Nanobody design against a Prevotellaceae acyltransferase

The target is an acyltransferase from Prevotellaceae, possibly a single domain of the protein. The site combines strands near its C terminus with neighbouring loops.

Target sequence: MKNDTARLIIGFNGTIGQSNCQSILSISETGKLIISGLTTLAKGSRLIIDNGNVELGCNFFCNGDCFIRCTSSIKVGDNNMWGWNIMLNTSDGHYTFDSGAERPLEGTIVIGKHVWLTSNIIVAKNTEVASECVVAQGTLVTGKFSEEHCLIGGVPAKIIKRGYSWKA

Starting nanobody (VHH): EVQLVESGGGLVQPGGSLRLSCTTSTSSFSLYSMGWYRQAPGKQRELVASISSEGITYYADSMKGRFTISRDNARNTVFLEMNNLTTEDTAVYYCNADRVSFDGVIEDYWGQGTQVTVSS

Computed backbone of the complex, before any changes:
Amino acid sequence: MKNDTARLIIGFNGTIGQSNCQSILSISETGKLIISGLTTLAKGSRLIIDNGNVELGCNFFCNGDCFIRCTSSIKVGDNNMWGWNIMLNTSDGHYTFDSGAERPLEGTIVIGKHVWLTSNIIVAKNTEVASECVVAQGTLVTGKFSEEHCLIGGVPAKIIKRGYSWKA
Amino acid sequence: EVQLVESGGGLVQPGGSLRLSCTTSTSSFSLYSMGWYRQAPGKQRELVASISSEGITYYADSMKGRFTISRDNARNTVFLEMNNLTTEDTAVYYCNADRVSFDGVIEDYWGQGTQVTVSS
């Protein structure tokens, strides 16, 4: 019911080779950060909520230089392990047009429970990564990966292996 | 370098059964996702079955109910039990091992393959 163990730690520790960027926590009047337990974004991480909600499940860990910018909705399940240099952004920042029609500026991101985002990963708007997945180094995640227990990789991302698992 | 050695292939009649084995050279076998792939002449290599380090299995649709993948971590071995074989199962069967390193790089290793031939 009440979560007395919820804790936010941002900007401390991390891994060797991190950037010199300062850590940032910026939440606008129309933004909200919702945490459910111990939540760690290590040194160099930037969490910017211009609008909408960022929801992080229990036992969230990002090992540094993660960039999370939200204008709509980012939802992350429990027991997520993120390495370093992980980018999430829900907005294109500028309008674009396809055959004269304005494309949606914003989209959402949903990441399930017990997901390992390894390193140097970009998660585009309008994406889903199902629970129990691993996203390999250097992946550009576009689209929806609704199948659990997958190894996901590539530019653009695809399922590399099915029936996959990982353990911290 | 992880070395994978397949065995158990051979000639079998339609309706028959075979058990393939793949033994690895690494003491870290329990960390690897293991898989069986096959390639018939003139065709692309295709997944048959995989088994994760924690025992989660996956089967290609055409193999469900006929093939069973299992692993024995104590013997560093993965198995493929193949039942109700047809001539369409004739191919070279390859063992695969992979894992994701701490920095997220996929380490991917293949055996040399074992021939399975189904003919009357």

Numbering is sequential along each chain and follows no antibody scheme. All structures and outcomes here are computed predictions, untested by experiment.

Initially, the binder's CDR3 meets target Trp84, Trp116, Gln137, Leu151 and Lys161, while CDR2 lies along target Arg162 to Ser165. Each design is compared with its parent, the best design so far.

Problem: What does I56Q+V100F+G104S, spanning CDR2 and CDR3, do to the complex?

Solution: It brings a large predicted loss. In the parent, Ile56 rests against target His149 and Gly163, Val100 sits among target Trp116, Val134, Leu151 and Tyr164, and Gly104 shares a backbone hydrogen bond with target Gln137. The variant cannot be placed reliably. Crowding is plausible, but no single change can be blamed.

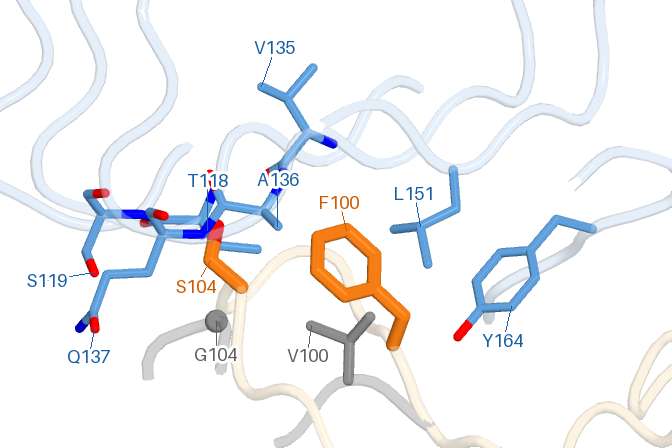
V100F+G104S on the parent's pose near target Gln137 and Leu151, with old side chains gray, new ones orange and target residues blue. Only one of the repeated predictions is pictured each time, with dashes for its possible hydrogen bonds; the text counts only contacts that most of the models share.

Problem: How does S52I+G104H+I106W, enlarging three CDR residues, fare?

Solution: It is predicted to bind far worse, and its position is uncertain. Isoleucine lacks the hydroxyl of binder Ser52, which hydrogen bonds to target Ser165. The new rings may also be too large where Gly104 meets target Gln137 and Ile106 touches target Ala136 and Leu151.

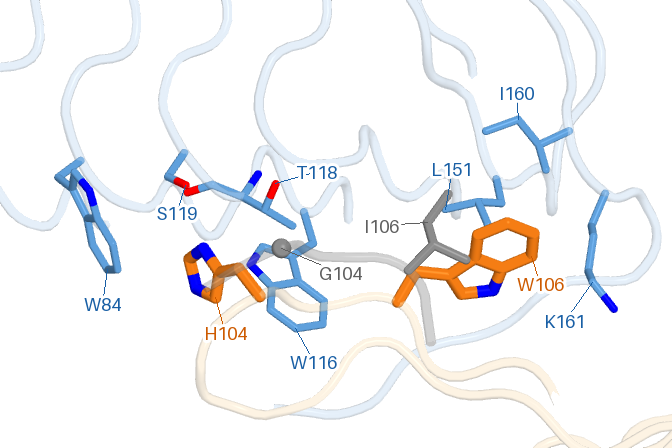
G104H+I106W near target Trp116, Leu151 and Ile160.

Problem: What follows from making CDR2 and CDR3 more hydrophobic with S50F+S53L+D98M?

Solution: Predicted binding is about level, and the parent stays. Originally, Ser50 hydrogen bonds to the backbone of target Arg162, and Asp98 forms a salt bridge with target Lys161. The variant docks differently, with its three new side chains along target Arg7 to Phe12, so the tie does not show that the original site tolerates them.

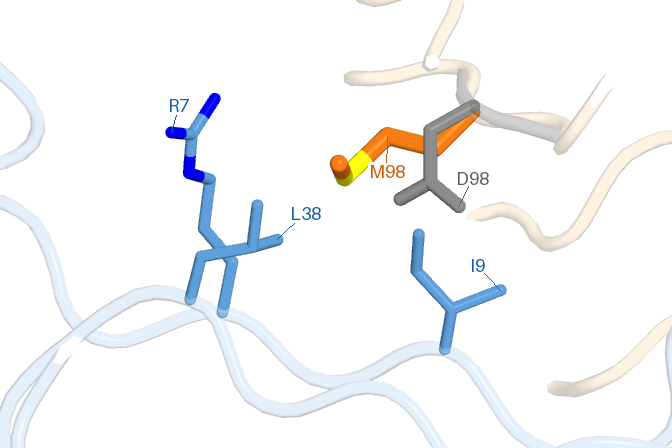
D98M near target Arg7, Ile9 and Leu38, with the parent laid onto the new pose.

Problem: What is the effect of V100Y alone in CDR3?

Solution: The modelled interface deteriorates sharply, leaving no dependable pose. Compact valine fits between target Trp116, Val134, Leu151 and Tyr164, a hydrophobic hollow that probably accommodates a phenol ring poorly.

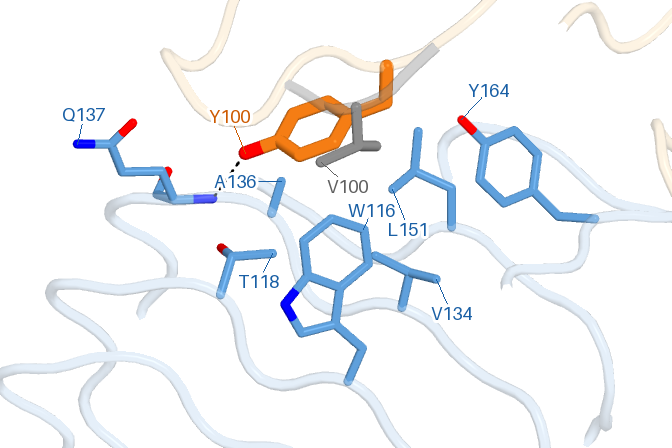
V100Y among target Trp116, Val134, Leu151 and Tyr164.

Problem: Does adding a positive charge to CDR3 with F102R matter?

Solution: The prediction hardly moves, and the parent is kept. Both phenylalanine and arginine only graze target Trp116, which may explain why such different side chains are interchangeable.

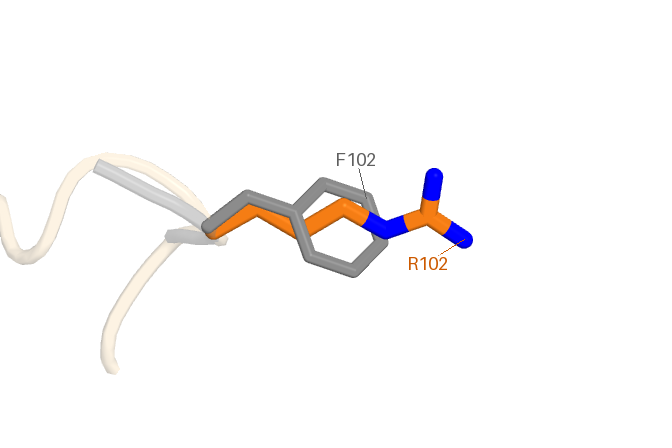
F102R, with no target residue close enough to draw.

Problem: How do two small hydroxyl side chains in CDR2, E54T+I56S, compare?

Solution: They are predicted to weaken binding greatly. Binder Glu54 lies against target Ser165, and Ile56 covers target His149 and Gly163. Shorter, polar replacements may give up that packing, although the variant's own contacts are too uncertain to read.

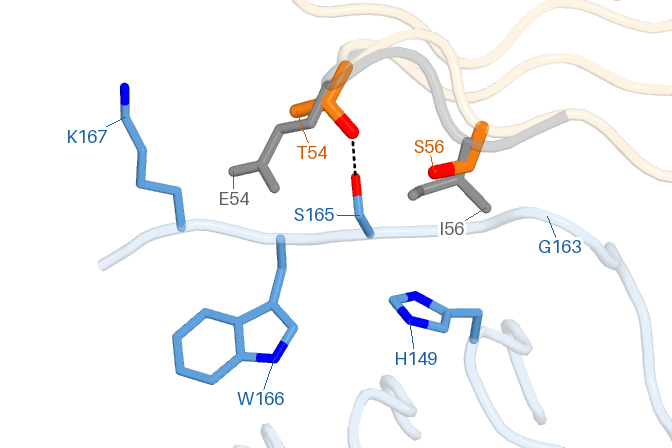
E54T+I56S near target His149, Gly163 and Ser165.

Problem: What happens with Y58L in CDR2?

Solution: This single change is predicted to destabilize the complex severely, and no clear binding mode emerges. The parent's Tyr58 leans on target Arg162. A flat ring probably offers a surface that branched leucine cannot reproduce.

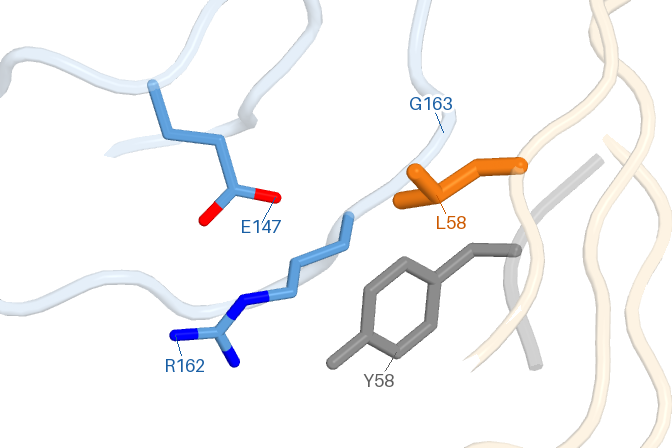
Y58L near target Glu147, Arg162 and Gly163.

Problem: Where does S101A+I106T in CDR3 lead?

Solution: The predicted loss is large, with no trustworthy pose. Binder Ser101 scarcely reaches target Trp116, whereas Ile106 contacts target Ala136 and Leu151. Putting polar threonine on that nonpolar patch is the likelier cause, though neither change is tested alone.

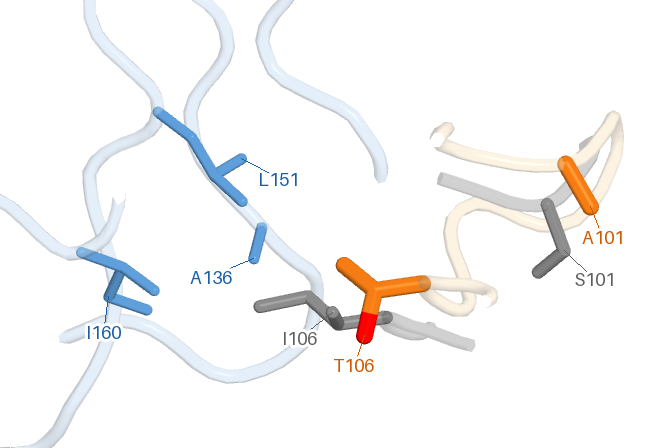
S101A+I106T near target Ala136, Leu151 and Ile160.

Problem: How does Y58F+F102R+D103S, across CDR2 and CDR3, perform?

Solution: The modelled interface improves, and this design becomes the parent. Phe58 keeps the ring against target Arg162, and Arg102 remains peripheral. Like the aspartate before it, Ser103 touches target Trp84 and uses its backbone to hydrogen bond with target Ser119 and Gln137. These unchanged contacts do not explain the gain.

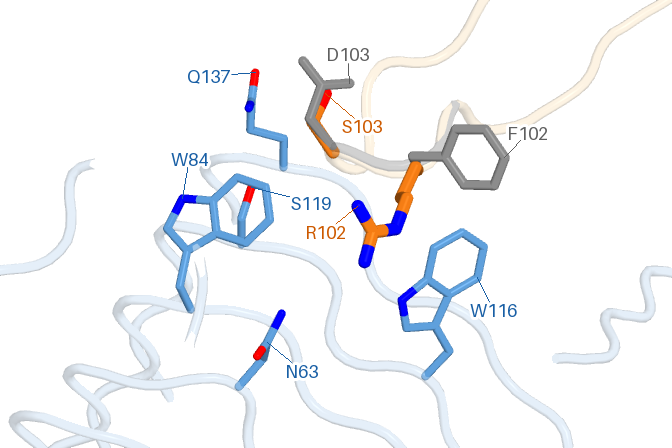
F102R+D103S near target Trp84, Ser119 and Gln137.

Problem: What comes of the conservative pair E54D+V100I?

Solution: It is predicted to bind much worse. Asp54 hydrogen bonds to target Ser165 but gives up glutamate's packing against that serine and Lys167. Ile100 retains target Trp116 and Val134 and gains Ala136, but loses Leu151 and Tyr164. Binder Ile56 also leaves target Gly163. Even small size differences appear able to disturb the fit.

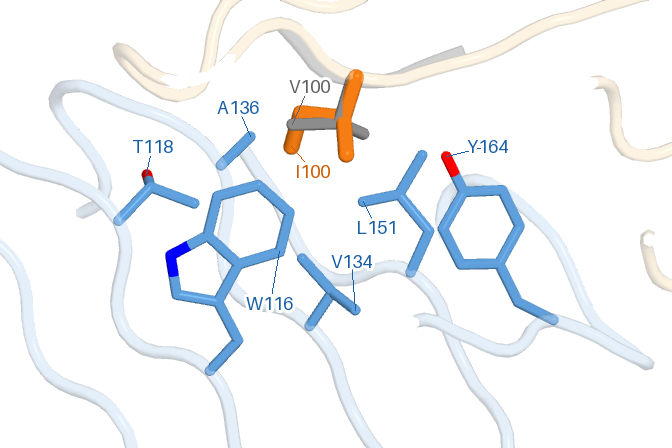
V100I among target Trp116, Val134, Ala136 and Leu151.

Problem: What does S33W+D98L, in CDR1 and CDR3, do?

Solution: The modelled interface deteriorates badly, and the binder has no settled placement. Leucine cannot make Asp98's salt bridge to target Lys161 or its hydrogen bond to target Tyr164. Tryptophan may also crowd that tyrosine, which small Ser33 already touches.

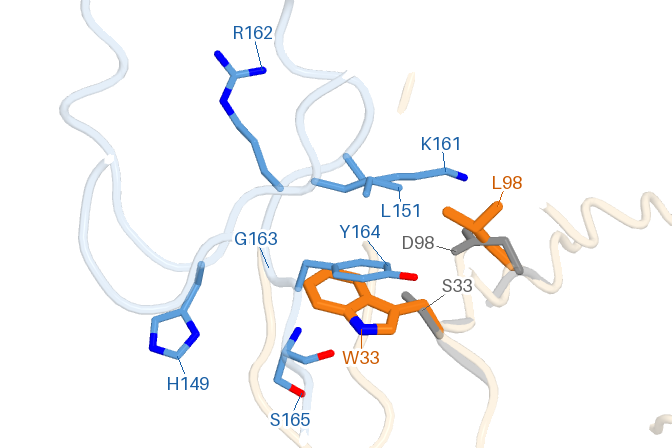
S33W+D98L on the parent's pose, near target Lys161 and Tyr164.

Problem: How does the complex respond to E54S+I106L?

Solution: A large loss is predicted, without a reliable pose. Serine probably cannot match Glu54's reach to target Lys167. Leucine branches differently from Ile106 and may fit less well against target Ala136, Leu151 and Ile160. Either change could be responsible.

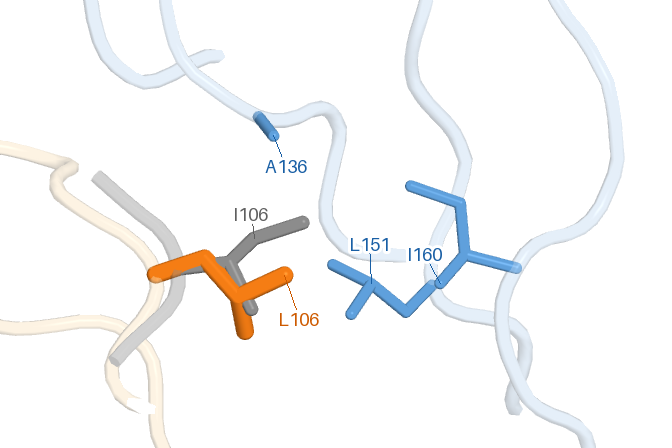
I106L beside target Ala136, Leu151 and Ile160.

Problem: What about a flexible hydrophobic side chain in CDR3, V100M?

Solution: It is predicted to weaken binding drastically, leaving the pose unresolved. Methionine is nonpolar but longer than valine, so the hollow by target Trp116 and Leu151 seems to select for size and shape as well as hydrophobicity.

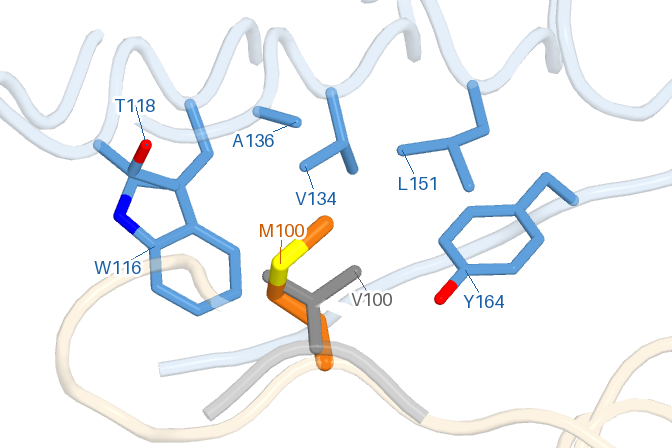
V100M among target Trp116, Val134, Leu151 and Tyr164.

Problem: What results from E54W+I56V in CDR2?

Solution: The pair is predicted to stabilize the complex and is carried forward. Trp54 spans target Ser165, Trp166 and Lys167, adding Trp166 to glutamate's contacts, while Val56 only brushes target Ser165. Binder Phe58 takes up target His149 and Gly163, formerly Ile56's partners. Ser50's hydrogen bond moves along the target backbone from Arg162 to Gly163, and binder Ser33 and Ser52 lose touch with target Tyr164. The broad indole may supply the gain, but the smaller valine could contribute by allowing the rearrangement.

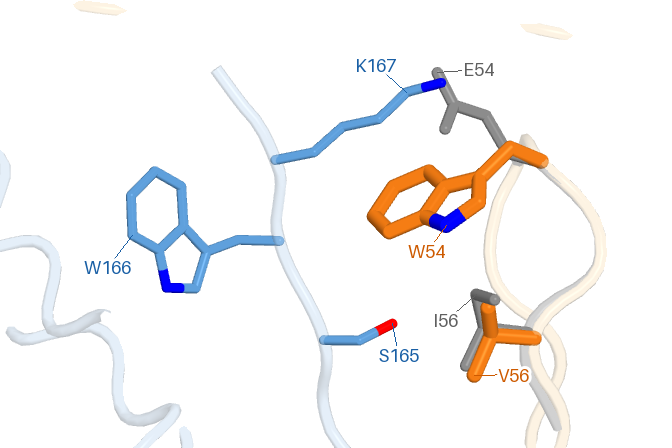
E54W+I56V near target Ser165, Trp166 and Lys167, with the parent laid onto the new pose.

Problem: What difference does S33N make in CDR1?

Solution: It gives a predicted gain and becomes the parent. Where Ser33 no longer has a consistent partner, Asn33 hydrogen bonds to target Tyr164, and binder Asp98 adds packing against the same ring. The longer amide side chain probably bridges a gap that serine cannot.

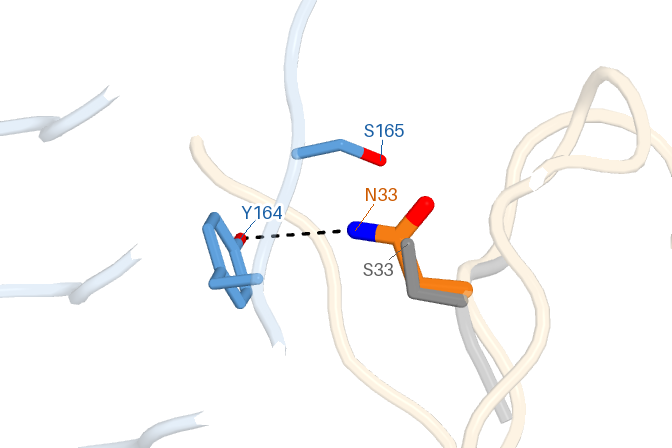
S33N near target Tyr164 and Ser165.

Problem: How do two rings in CDR3, V100Y+S103H, fare on this parent?

Solution: They are predicted to destabilize the complex greatly. Tyr100 still touches target Trp116 and Leu151, and His103 keeps target Trp84 and Ser119, but its backbone bond to target Gln137 disappears. Binder Asn33 and Phe58 lose contacts with target Tyr164, and Asp98 loses packing against target Lys161. The added bulk may shift the binder enough to disturb other loops.

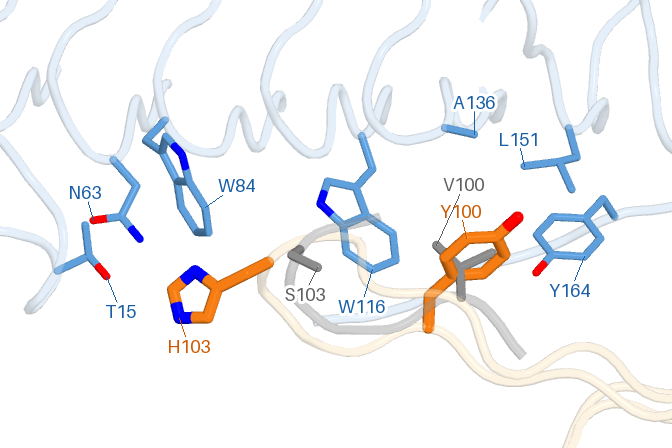
V100Y+S103H near target Trp84, Trp116, Leu151 and Tyr164.

The best design carries S33N+E54W+I56V+Y58F+F102R+D103S. It is predicted to bind far better than the start, with a confidently modelled interface.

Final sequence: EVQLVESGGGLVQPGGSLRLSCTTSTSSFSLYNMGWYRQAPGKQRELVASISSWGVTFYADSMKGRFTISRDNARNTVFLEMNNLTTEDTAVYYCNADRVSRSGVIEDYWGQGTQVTVSS

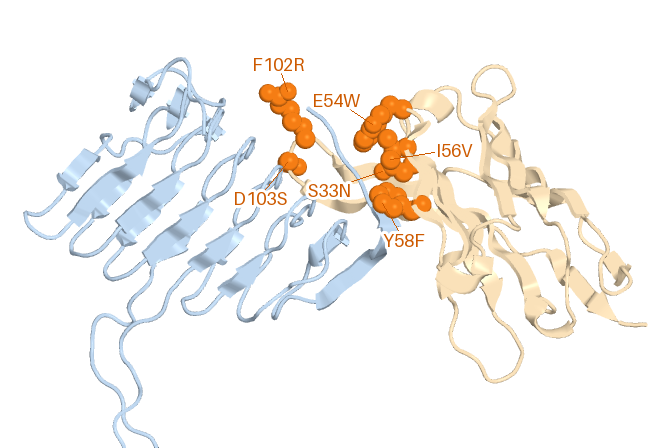
The final complex, with the target pale blue, the binder pale orange and side chains that differ from the start as orange spheres.

Against this target, the predictions favor a CDR3 with compact Val100 against target Trp116 and Leu151, and Ile106 against target Ala136 and Leu151. Small residues at binder positions 103 and 104 suit the backbone hydrogen bonds to target Ser119 and Gln137, while position 102 accepts phenylalanine or arginine. Target Lys161 takes polar and acidic partners in binder Asn96, Asp98 and Asp108, and target Tyr164 hydrogen bonds with binder Asn33 and Asp98. In CDR2, the favored arrangement is an aromatic ring at 58, tryptophan at 54 together with valine at 56, and Ser50 bonding to the target backbone.

The clearest changes to avoid are enlarging Val100 and removing the ring at 58. Replacing Gly104 or Ile106, shortening residue 54 or making Asp98 nonpolar also looks risky, although that evidence comes only from combined changes.